Designing an antibody Fv against a DUF86 domain-containing protein

An aspartate on a helix of the target, a DUF86 domain-containing protein, sits in a cradle of hydrogen bonds from the starting antibody's CDR-H2 loop. Beside it lies a patch of aromatic and aliphatic side chains.

Target sequence: MKRKFRLFLKDILDNGEKIHLFIGSMGYDDFCRDEKTIYAVARCLEIIGESVAYIPEEFRKEHPTVPWSDLKSFRNQVIHKYWNLDLEILWDIIQNYIDPLKEEIGKILDEEE

Starting design: VH: EVKLVESGGGLVKPGGSLKLSCTASGITFSKYEMSWVRQIPEKRLEWVASIGIGGSIYYPDSVKGRFTISRDNVRNILYLQMSSLRSEDTALYYCARGRFSNYWGQGTLVTVSS VL: DIVMTQAAFSNPVTLGTSASISCRSTKSLLSSSGYNSLYWYLQKPGQSPQLLIYQASNRASGVPDRFSSSGSGTDFTLRISRVEAEDVGVYYCAQMLGFTSTFGGGTKLEIK

Predicted complex (target, then binder):
């Protein structure tokens, strides 16, 4: 039987990949000047955070290498996105979370094939 | 200006315990992943703990079960509780924002010696 | 843990010439997303480490274009064209595949 929440795992991975695509080789200063990219990345983080709510707690406990509680908090980080402080926080999430998140979720999805 | 200041280092005997603190200012502390990284004198850097914005915690095998990272988001303090200390834990311990950042403290020295 | 290996010293270089620093990992750093999780840091004397290269090929903000990195999987090279006096220090590679990290032992760059 296929797990119904697999689509939400795929949403996390896909939105992580979108963030990387949107940022490209941008540095922080370029990011802060690119309002379209800011909004696109912020939306991706919201989707990642929302998707965690649809993944069962039992499954999350089976995969402790994923920072599920941190992912849930991404949505709260983007609520104040019109403040300069929020842009640095947004950038820090991108720099510290997105690559390792894509790696860990990708492993999970490969195992579920 | 981001400022990270470590404290609590000192001389301790093998098997002993020590609690390090890192006071953060100039940032919205609760909104950042925080890490401890140690440097053996003249030698390698070693990541030893991180704690995320939602409380997710990671350790390398070398310290797992002996070290505990925690944070006080009200007082803006990062902690590292170290127990069962060994001579190879002797190092300068840095507090850092995230794992990749340019925001590091100056370090606090821990010496584990008989 | 993934072990990162570097030689402790580079050959001394003349100002204005090129230098190369090698890093090897015990496991492939190529993520399932197709990126190499390899990072380069410089620690200048008396300073905390600073990020030079992220994801094996991208320069961090403010890093001159004379710094570049190449490689994939298990073998990586940091190249510094036109070495300047301020490039003196210890260069560390690090892997951050997943949510854990390991550093190489560092390579000291010397100017002759």
């Amino acid at each position: 039987m296929k797990r119904k929440f697999r689509l939400f795992l795929k949403d996390i991975l896909d939105n992580g990949e979108k963030i990387h695509l949107f940022i490209g080789s941008m540095g922080y200063d370029d990011f802060c000047r690119d309002e379209k990219t800011i909004y696109a990345v912020a939306r991706c983080l919201e989707i990642i955070g929302e998707s965690v709510a649809y993944i069962p707690e039992e499954f999350r406990k089976e995969h402790p290498t994923v920072p599920w509680s941190d992912l849930k908090s991404f949505r709260n980080q983007v609520i104040h996105k019109y403040w300069n402080l929020d842009l640095e926080i947004l950038w820090d999430i991108i720099q510290n979370y997105i690559d390792p998140l894509k790696e860990e979720i990708g492993k999970i999805l490969d195992e579920e094939e | 200006e981001v400022k990270l200041v470590e404290s609590g280092g000192g001389l301790v005997k093998p098997g002993g315990s020590l609690k390090l603190s890192c006071t953060a200012s100039g940032i919205t502390f609760s909104k950042y992943e925080m890490s401890w990284v140690r440097q053996i004198p003249e030698k390698r850097l070693e990541w030893v703990a991180s704690i995320g914005i939602g409380g997710s915690i990671y350790y390398p095998d070398s310290v797992k079960g002996r070290f505990t990272i925690s944070r006080d988001n009200v007082r803006n303090i990062l902690y590292l509780q170290m127990s069962s200390l060994r001579s190879e834990d002797t190092a300068l311990y840095y507090c850092a924002r995230g794992r990749f950042s340019n925001y590091w403290g100056q370090g606090t020295l821990v010496t584990v010696s008989s | 843990d993934i072990v990162m290996t570097q030689a402790a010293f580079s050959n001394p270089v003349t100002l204005g010439t090129s230098a190369s620093i090698s890093c090897r990992s015990t496991k492939s750093l190529l993520s399932s997303s197709g990126y190499n999780s390899l990072y380069w840091y410089l620690q200048k004397p008396g300073q905390s480490p600073q990020l030079l290269i992220y994801q094996a090929s991208n320069r961090a903000s403010g890093v001159p274009d004379r710094f570049s990195s190449s490689g994939s999987g298990t073998d990586f090279t940091l190249r510094i064209s036109r070495v300047e006096a301020e490039d003196v220090g210890v260069y560390y590679c690090a892997q951050m595949l997943g949510f854990t990290s390991t550093f190489g032992g560092g390579t000291k760059l010397e100017i002759k």

All structures and outcomes here come from computation, and none reflects a measured affinity. Binder residues are marked HC (heavy chain) or LC (light chain), and unmarked residues belong to the target. Numbering runs sequentially along each chain rather than following an antibody scheme. The starting design is the first lead.

1. Problem: LC Y35K replaces a CDR-L1 tyrosine that rests against target His20. In the model, does it tighten or loosen the complex? Solution: Neither; the variant is about level with the current lead, which stays. The lysine only grazes Asp99, so its charge probably adds little.

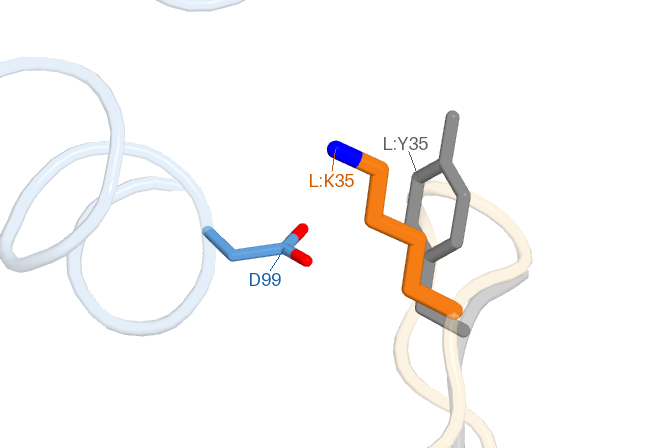
LC Y35K near target Asp99, with the old side chain gray, the new one orange and target residues blue. Each close-up shows one of several predicted models, with close polar atoms joined by dashes; a bond that most other predictions lack is treated as absent in the text.

2. Problem: This variant combines HC I53V, HC G54R, HC R99S and LC Y39H. In CDR-H2, HC Ile53 lies against Asp70, Phe74, Gln77, Ile93 and Tyr97, and the HC Gly54 backbone hydrogen-bonds to Ser69 and Asp70. HC Arg99 in CDR-H3 brushes Asn96 and Pro100, while LC Tyr39 has no lasting contact. What would you expect for binding strength? Solution: It is predicted to weaken greatly, and no reliable pose emerges. Arginine may crowd the turn at Asp70, but no mutation is isolated.

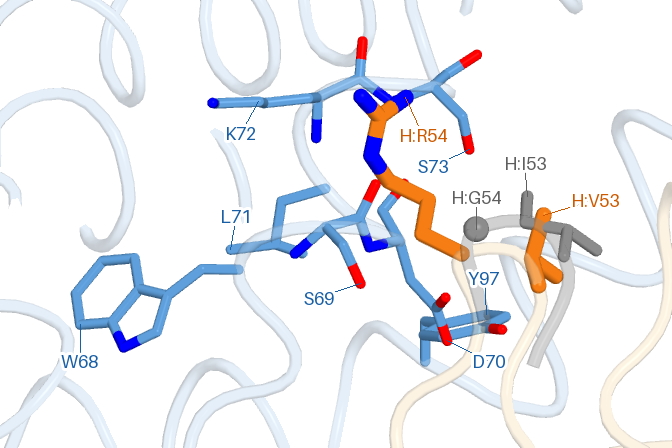
HC I53V and HC G54R near target Ser69, Asp70 and Tyr97.

3. Problem: Suppose HC T28I, HC G52Y, LC S33A and LC G98S are introduced. LC Ser33 meets Lys102, and the others make glancing contacts: HC Thr28 with Ile89, HC Gly52 with Asp70 and Tyr97, and LC Gly98 with Pro100 and Glu104. What happens to binding? Solution: Predicted binding weakens sharply, and the antibody docks differently. HC Ile28 meets target Tyr28, HC Tyr52 meets Asn96, Asp99 and Pro100, and LC Ala33 moves to Glu17 and Lys18. The new tyrosine may not fit the original pose.

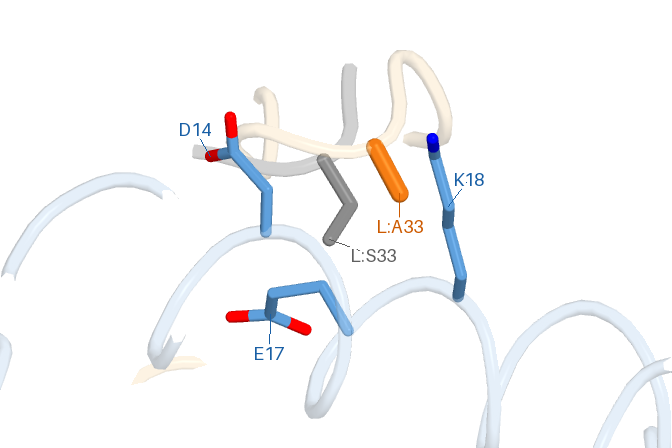
LC S33A with target Asp14, Glu17 and Lys18.

4. Problem: Consider HC E33I, HC G52L, LC Y35D and LC F99W. HC Glu33 skims Asn96 and Tyr97, HC Gly52 skims Asp70 and Tyr97, and LC Tyr35 touches His20. In CDR-L3, LC Phe99 covers Pro67, Tyr97, Pro100, Leu101 and Glu104. Is this variant a downgrade? Solution: No, it is predicted to be a lateral move, and the lead stays. Both new HC residues pack against Tyr97, and the tryptophan hydrogen-bonds to Glu104 and the Thr65 backbone. However, LC Asp35 nears the like-charged Asp99, and CDR-H2 loses some hydrogen bonds, so gains and losses may cancel.

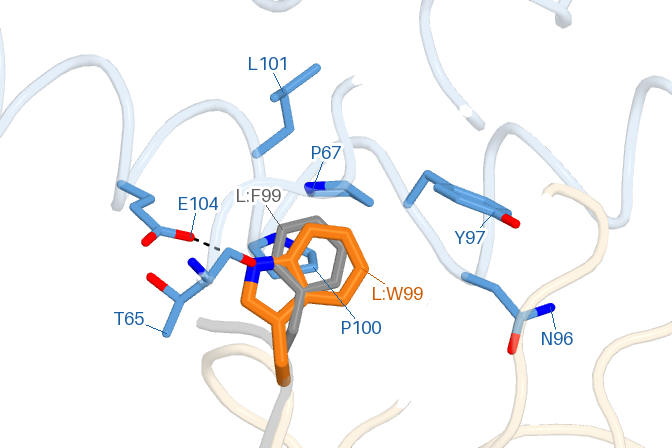
LC F99W among target Thr65, Pro67, Tyr97, Pro100 and Glu104.

5. Problem: HC Tyr32 leans on Ile89 and Asp92, HC Arg99 brushes Asn96 and Pro100, and LC Ser31 and LC Ser32 skim Glu103, the latter also Lys102. What happens to affinity with HC Y32F, HC R99E, LC S31D and LC S32T? Solution: Predicted affinity falls steeply, with no dependable pose. The added carboxylates may be repelled by a surface that already carries Asp99 and Glu103.

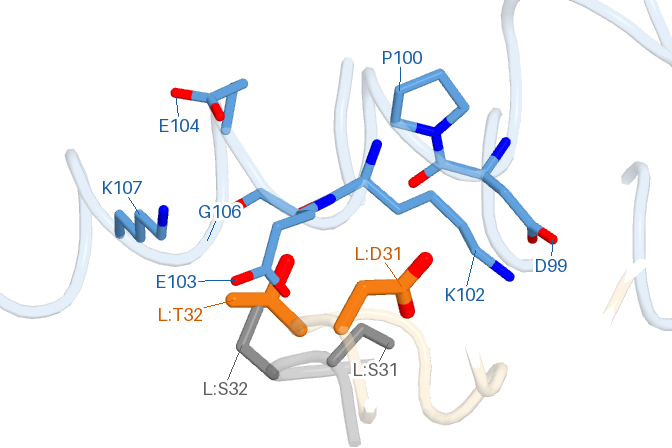
LC S31D and LC S32T near target Asp99, Lys102 and Glu103.

6. Problem: HC Gly54 bonds to Ser69 and Asp70, HC Arg99 brushes Asn96 and Pro100, HC Phe100 rests on Gln95 and Asn96, and LC Ser32 skims Lys102 and Glu103. Do HC G54E, HC R99S, HC F100Y and LC S32M improve complementarity? Solution: No, modelled binding is far worse. The glutamate keeps the backbone bonds, the tyrosine keeps the ring's contacts and the methionine reaches Glu103 and Gly106, but HC Ile53 loses Ile93. Placing an acid against Asp70 is a plausible cost, as is removing the arginine.

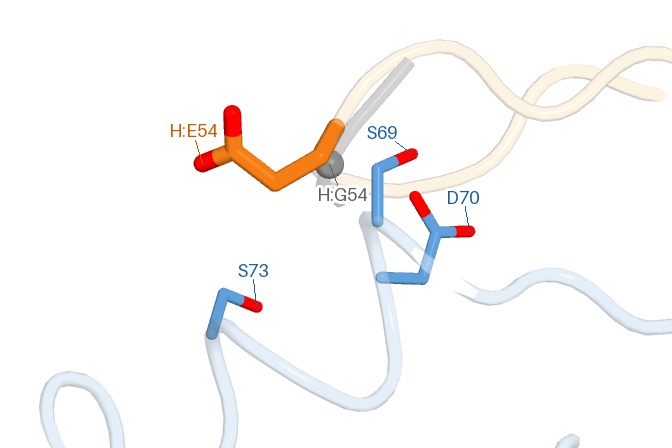
HC G54E beside target Ser69, Asp70 and Ser73.

7. Problem: Take HC Y32F, HC G52R, HC R99L and LC Y39Q. HC Tyr32 contacts Ile89 and Asp92, HC Gly52 grazes Asp70 and Tyr97, HC Arg99 grazes Asn96 and Pro100, and LC Tyr39 has no regular partner. Does the modelled complex tighten or loosen? Solution: It loosens greatly. Without a trustworthy pose, contacts cannot explain why.

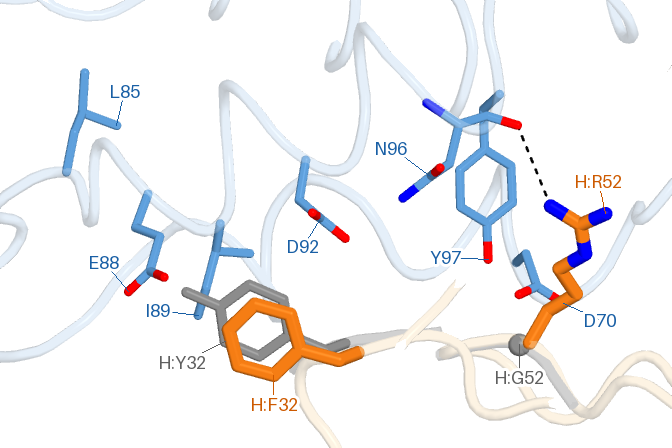
HC Y32F and HC G52R with target Asp70, Ile89, Asp92 and Tyr97.

8. Problem: The mutations are HC K31Y, HC S56R, HC F100G and LC F99L. HC Lys31 touches Gln77 and Ile89, HC Ser56 hydrogen-bonds to Ser69 and Asp70, HC Phe100 meets Gln95 and Asn96, and LC Phe99 covers the patch around Tyr97. What would you expect them to do to binding, if anything? Solution: They are predicted to weaken it severely, leaving no convincing pose. Removing both rings while replacing a small hydrogen-bonding residue probably strips away too much support.

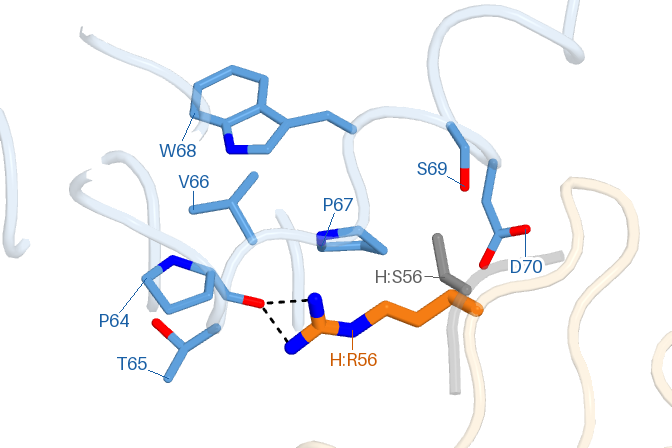
HC S56R near target Pro67, Ser69 and Asp70.

9. Problem: Suppose HC S56N alone is introduced, where serine lies against Pro67 and hydrogen-bonds to Ser69 and Asp70. What happens to binding? Solution: It is predicted to improve, and this variant becomes the current lead. Asparagine packs against the same stretch and bonds to the backbone of Ser69 and Asp70, which its longer amide may suit. Elsewhere, LC Ser33 gains a hydrogen bond to Lys102, while HC Gly54 loses its bond to Ser69.

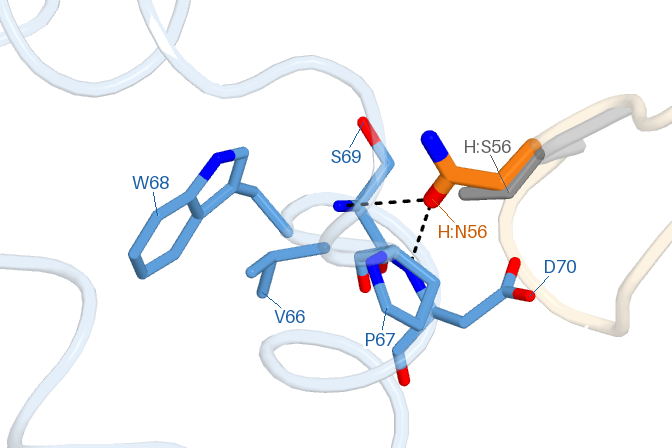
HC S56N beside target Pro67, Ser69 and Asp70.

10. Problem: HC E33F replaces a CDR-H1 glutamate in slight contact with Asn96 and Tyr97. Should it count as a downgrade from the current lead? Solution: No, it is a predicted upgrade and is carried forward with HC S56N. The ring settles against Tyr97 and HC Arg99 against Pro100, although HC Tyr58 loses Pro67 and HC Phe100 loses Asn96. A nonpolar ring probably suits the neighbourhood of Tyr97 better than a carboxylate, which is costly to shield from water.

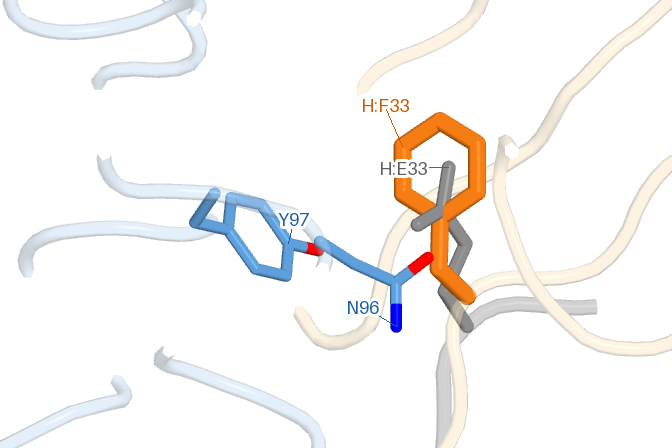
HC E33F with target Asn96 and Tyr97.

11. Problem: In the current lead, HC Ser30 has no stable contact, HC Gly52 skims Asp70 and Tyr97, LC Tyr35 now rests on Asp99, and LC Leu97 meets Glu103. What happens to affinity with HC S30P, HC G52I, LC Y35R and LC L97M? Solution: Computed affinity drops sharply. The arginine forms a salt bridge with Asp99 and the isoleucine reaches Pro67, Asp70 and Tyr97, but HC Lys31, HC Phe33 and HC Ile53 lose their packing against Gln77, Tyr97 and Asp70, respectively. Disturbing those loops may outweigh the gains.

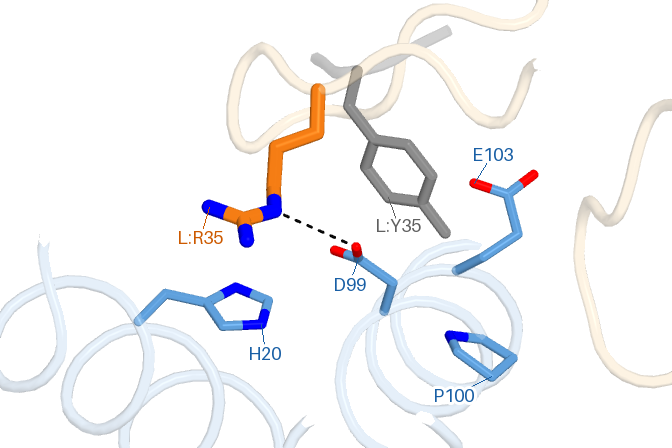
LC Y35R near target His20 and Asp99.

12. Problem: LC Y35K is now made in the current lead, where the tyrosine lies against Asp99. Does it improve complementarity? Solution: No, predicted binding worsens. The lysine bonds to the Gly24 backbone instead of pairing with Asp99. LC Ser31 gains a hydrogen bond to Asp99, but HC Arg99 loses Pro100 and LC Lys27 approaches the like-charged Lys107. These shifts may explain why a previously neutral mutation now carries a cost.

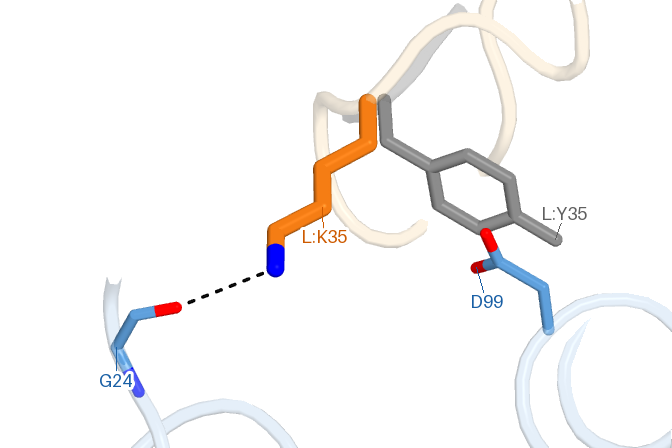
LC Y35K with target Gly24 and Asp99.

13. Problem: This variant carries HC I53R, HC N56Y, HC R97N and HC R99F. HC Ile53 contacts Asp70, Phe74, Ile93 and Tyr97, HC Asn56 bonds to Ser69 and Asp70, HC Arg97 pairs with Asp92, and HC Arg99 holds Asn96 and Pro100. Does the computed complex tighten or loosen? Solution: It loosens greatly. HC Tyr56 finds the backbone of Pro64 and Val66, but HC Arg53 gives up Asp70 and Phe74, HC Phe99 leaves Pro100, and the Asp92 salt bridge disappears. These losses probably add up.

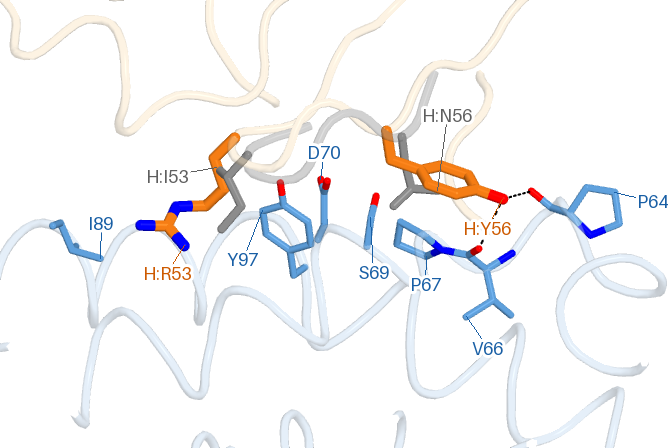
HC I53R and HC N56Y with target Pro64, Val66, Asp70 and Tyr97.

14. Problem: Consider HC N56S, HC G98L, LC S31Y and LC Y35K. HC Asn56 bonds to Ser69 and Asp70, HC Gly98 grazes Asn96, LC Ser31 grazes Glu103, and LC Tyr35 rests on Asp99. What would you expect for binding strength? Solution: It is predicted to increase, and all four mutations enter the current lead. LC Tyr31 spreads over Asp99, Pro100 and Glu103, and the restored HC Ser56 bonds to Ser69 and Asp70. The backbones of HC Ser30 and HC Gly54 gain bonds to Gln77 and Ser69, respectively, while HC Phe33 eases off Tyr97. HC Leu98 has no steady partner, and LC Lys35 only skims Gln95 and Asp99. The loops may simply seat better, but no single mutation can take the credit.

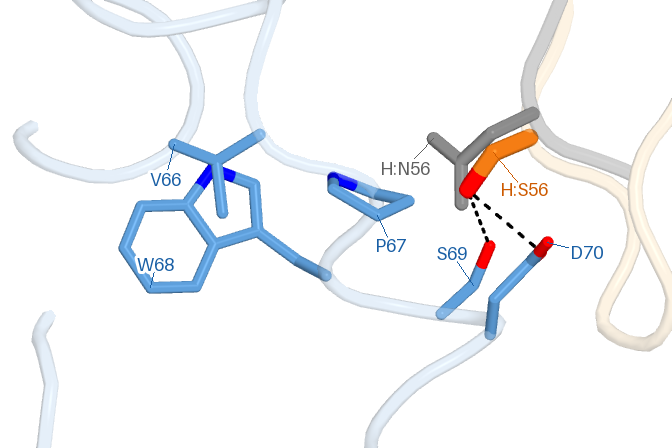
HC N56S beside target Pro67, Ser69 and Asp70.

15. Problem: Suppose HC F33H is introduced, where phenylalanine now only brushes Tyr97. What happens to binding? Solution: It is expected to weaken, so phenylalanine stays. Histidine touches Tyr97 just as lightly. HC Arg97 gains a salt bridge to Glu88, but HC Ser30 loses Gln77 and HC Tyr32 loses Asp92. The direct contact explains little, though a more polar ring may unsettle CDR-H1.

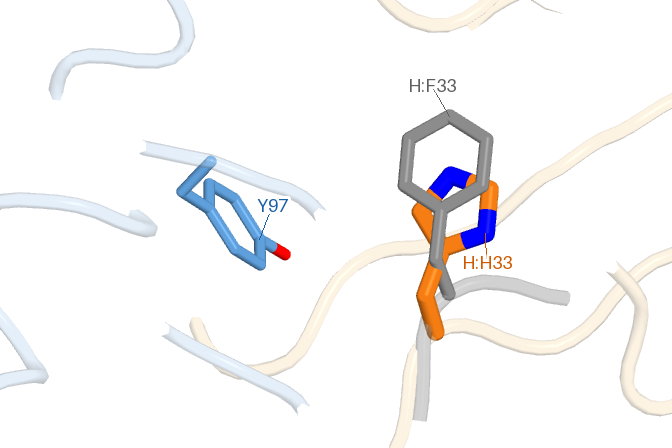
HC F33H beside target Tyr97.

16. Problem: LC Y31V replaces the ring lying across Asp99, Pro100 and Glu103. Is this variant a downgrade? Solution: No, the prediction is essentially level, and the lead stays. Valine keeps only Asp99, but HC Phe33 regains Tyr97, HC Arg99 packs against Asn96 and LC Ser32 bonds to Lys102, which may compensate.

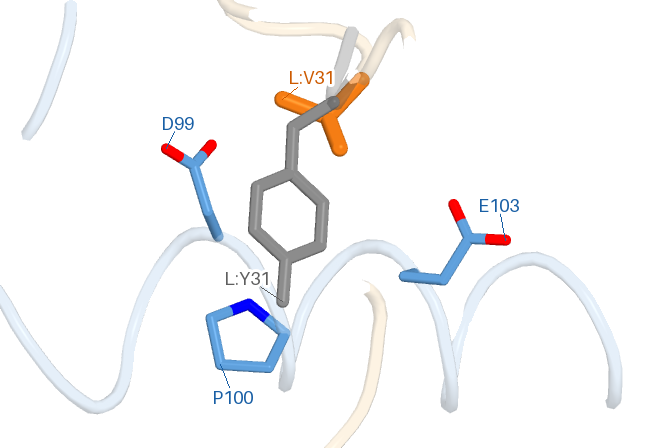
LC Y31V with target Asp99, Pro100 and Glu103.

17. Problem: HC Ile53 sits against Asp70, Phe74, Gln77, Ile93 and Tyr97. What happens to affinity with HC I53V alone? Solution: Predicted affinity holds about steady, and the lead keeps isoleucine. Valine loses Ile93 but preserves the other packing and the backbone bonds to Asp70, Gln77 and Tyr97, suggesting that the extra carbon matters little.

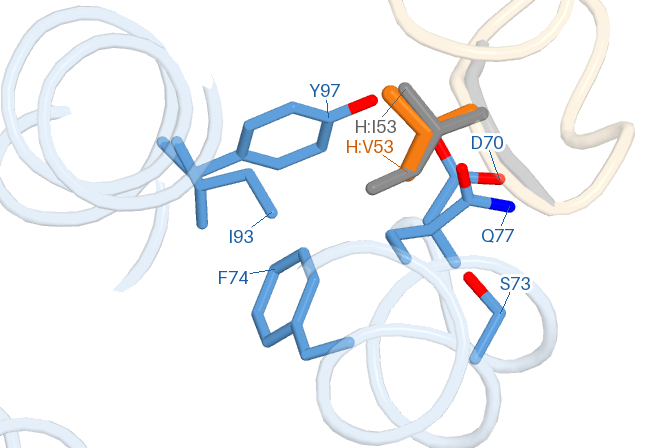
HC I53V among target Asp70, Phe74, Gln77, Ile93 and Tyr97.

The best design overall is variant 14, which differs from the start by HC E33F, HC G98L, LC S31Y and LC Y35K. Its interface is modelled with confidence, and its predicted binding is far better than the starting design's.

Final design: VH: EVKLVESGGGLVKPGGSLKLSCTASGITFSKYFMSWVRQIPEKRLEWVASIGIGGSIYYPDSVKGRFTISRDNVRNILYLQMSSLRSEDTALYYCARLRFSNYWGQGTLVTVSS VL: DIVMTQAAFSNPVTLGTSASISCRSTKSLLYSSGKNSLYWYLQKPGQSPQLLIYQASNRASGVPDRFSSSGSGTDFTLRISRVEAEDVGVYYCAQMLGFTSTFGGGTKLEIK

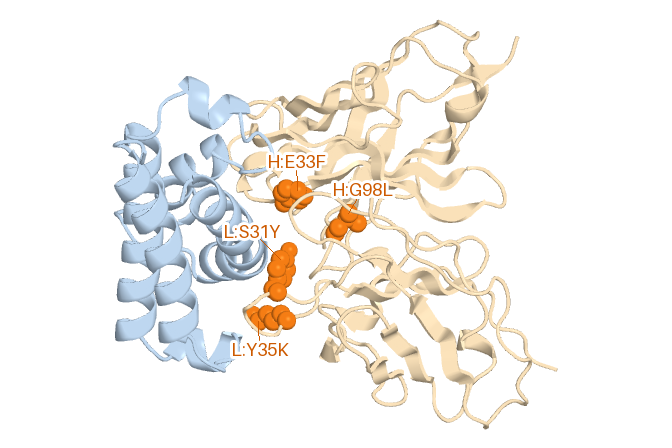
The final complex, with the target pale blue, the binder pale orange and side chains that differ from the start as orange spheres.

The predictions favor a compact CDR-H2 around target Ser69 and Asp70, with glycines at HC 54 and HC 55, serine or asparagine at HC 56, and isoleucine or valine at HC 53 against Phe74 and Tyr97. At HC 33, they prefer phenylalanine to glutamate or histidine. The favored designs also keep an aromatic ring at LC 99 over Pro67, Tyr97 and Pro100, HC Phe100 against Gln95, and HC Arg97 paired with Asp92, though these positions are never tested alone. LC 31 accepts tyrosine or valine against Asp99.

The predictions argue against charged side chains at HC 54 and against replacing HC Arg99, although that evidence comes entirely from combined mutations. Bulk at HC 52 looks risky, with only the leucine variant holding level, and lysine at LC 35 brings no predicted gain by itself. Above all, they favor new contacts that leave the hydrogen-bond cradle around Asp70 in place.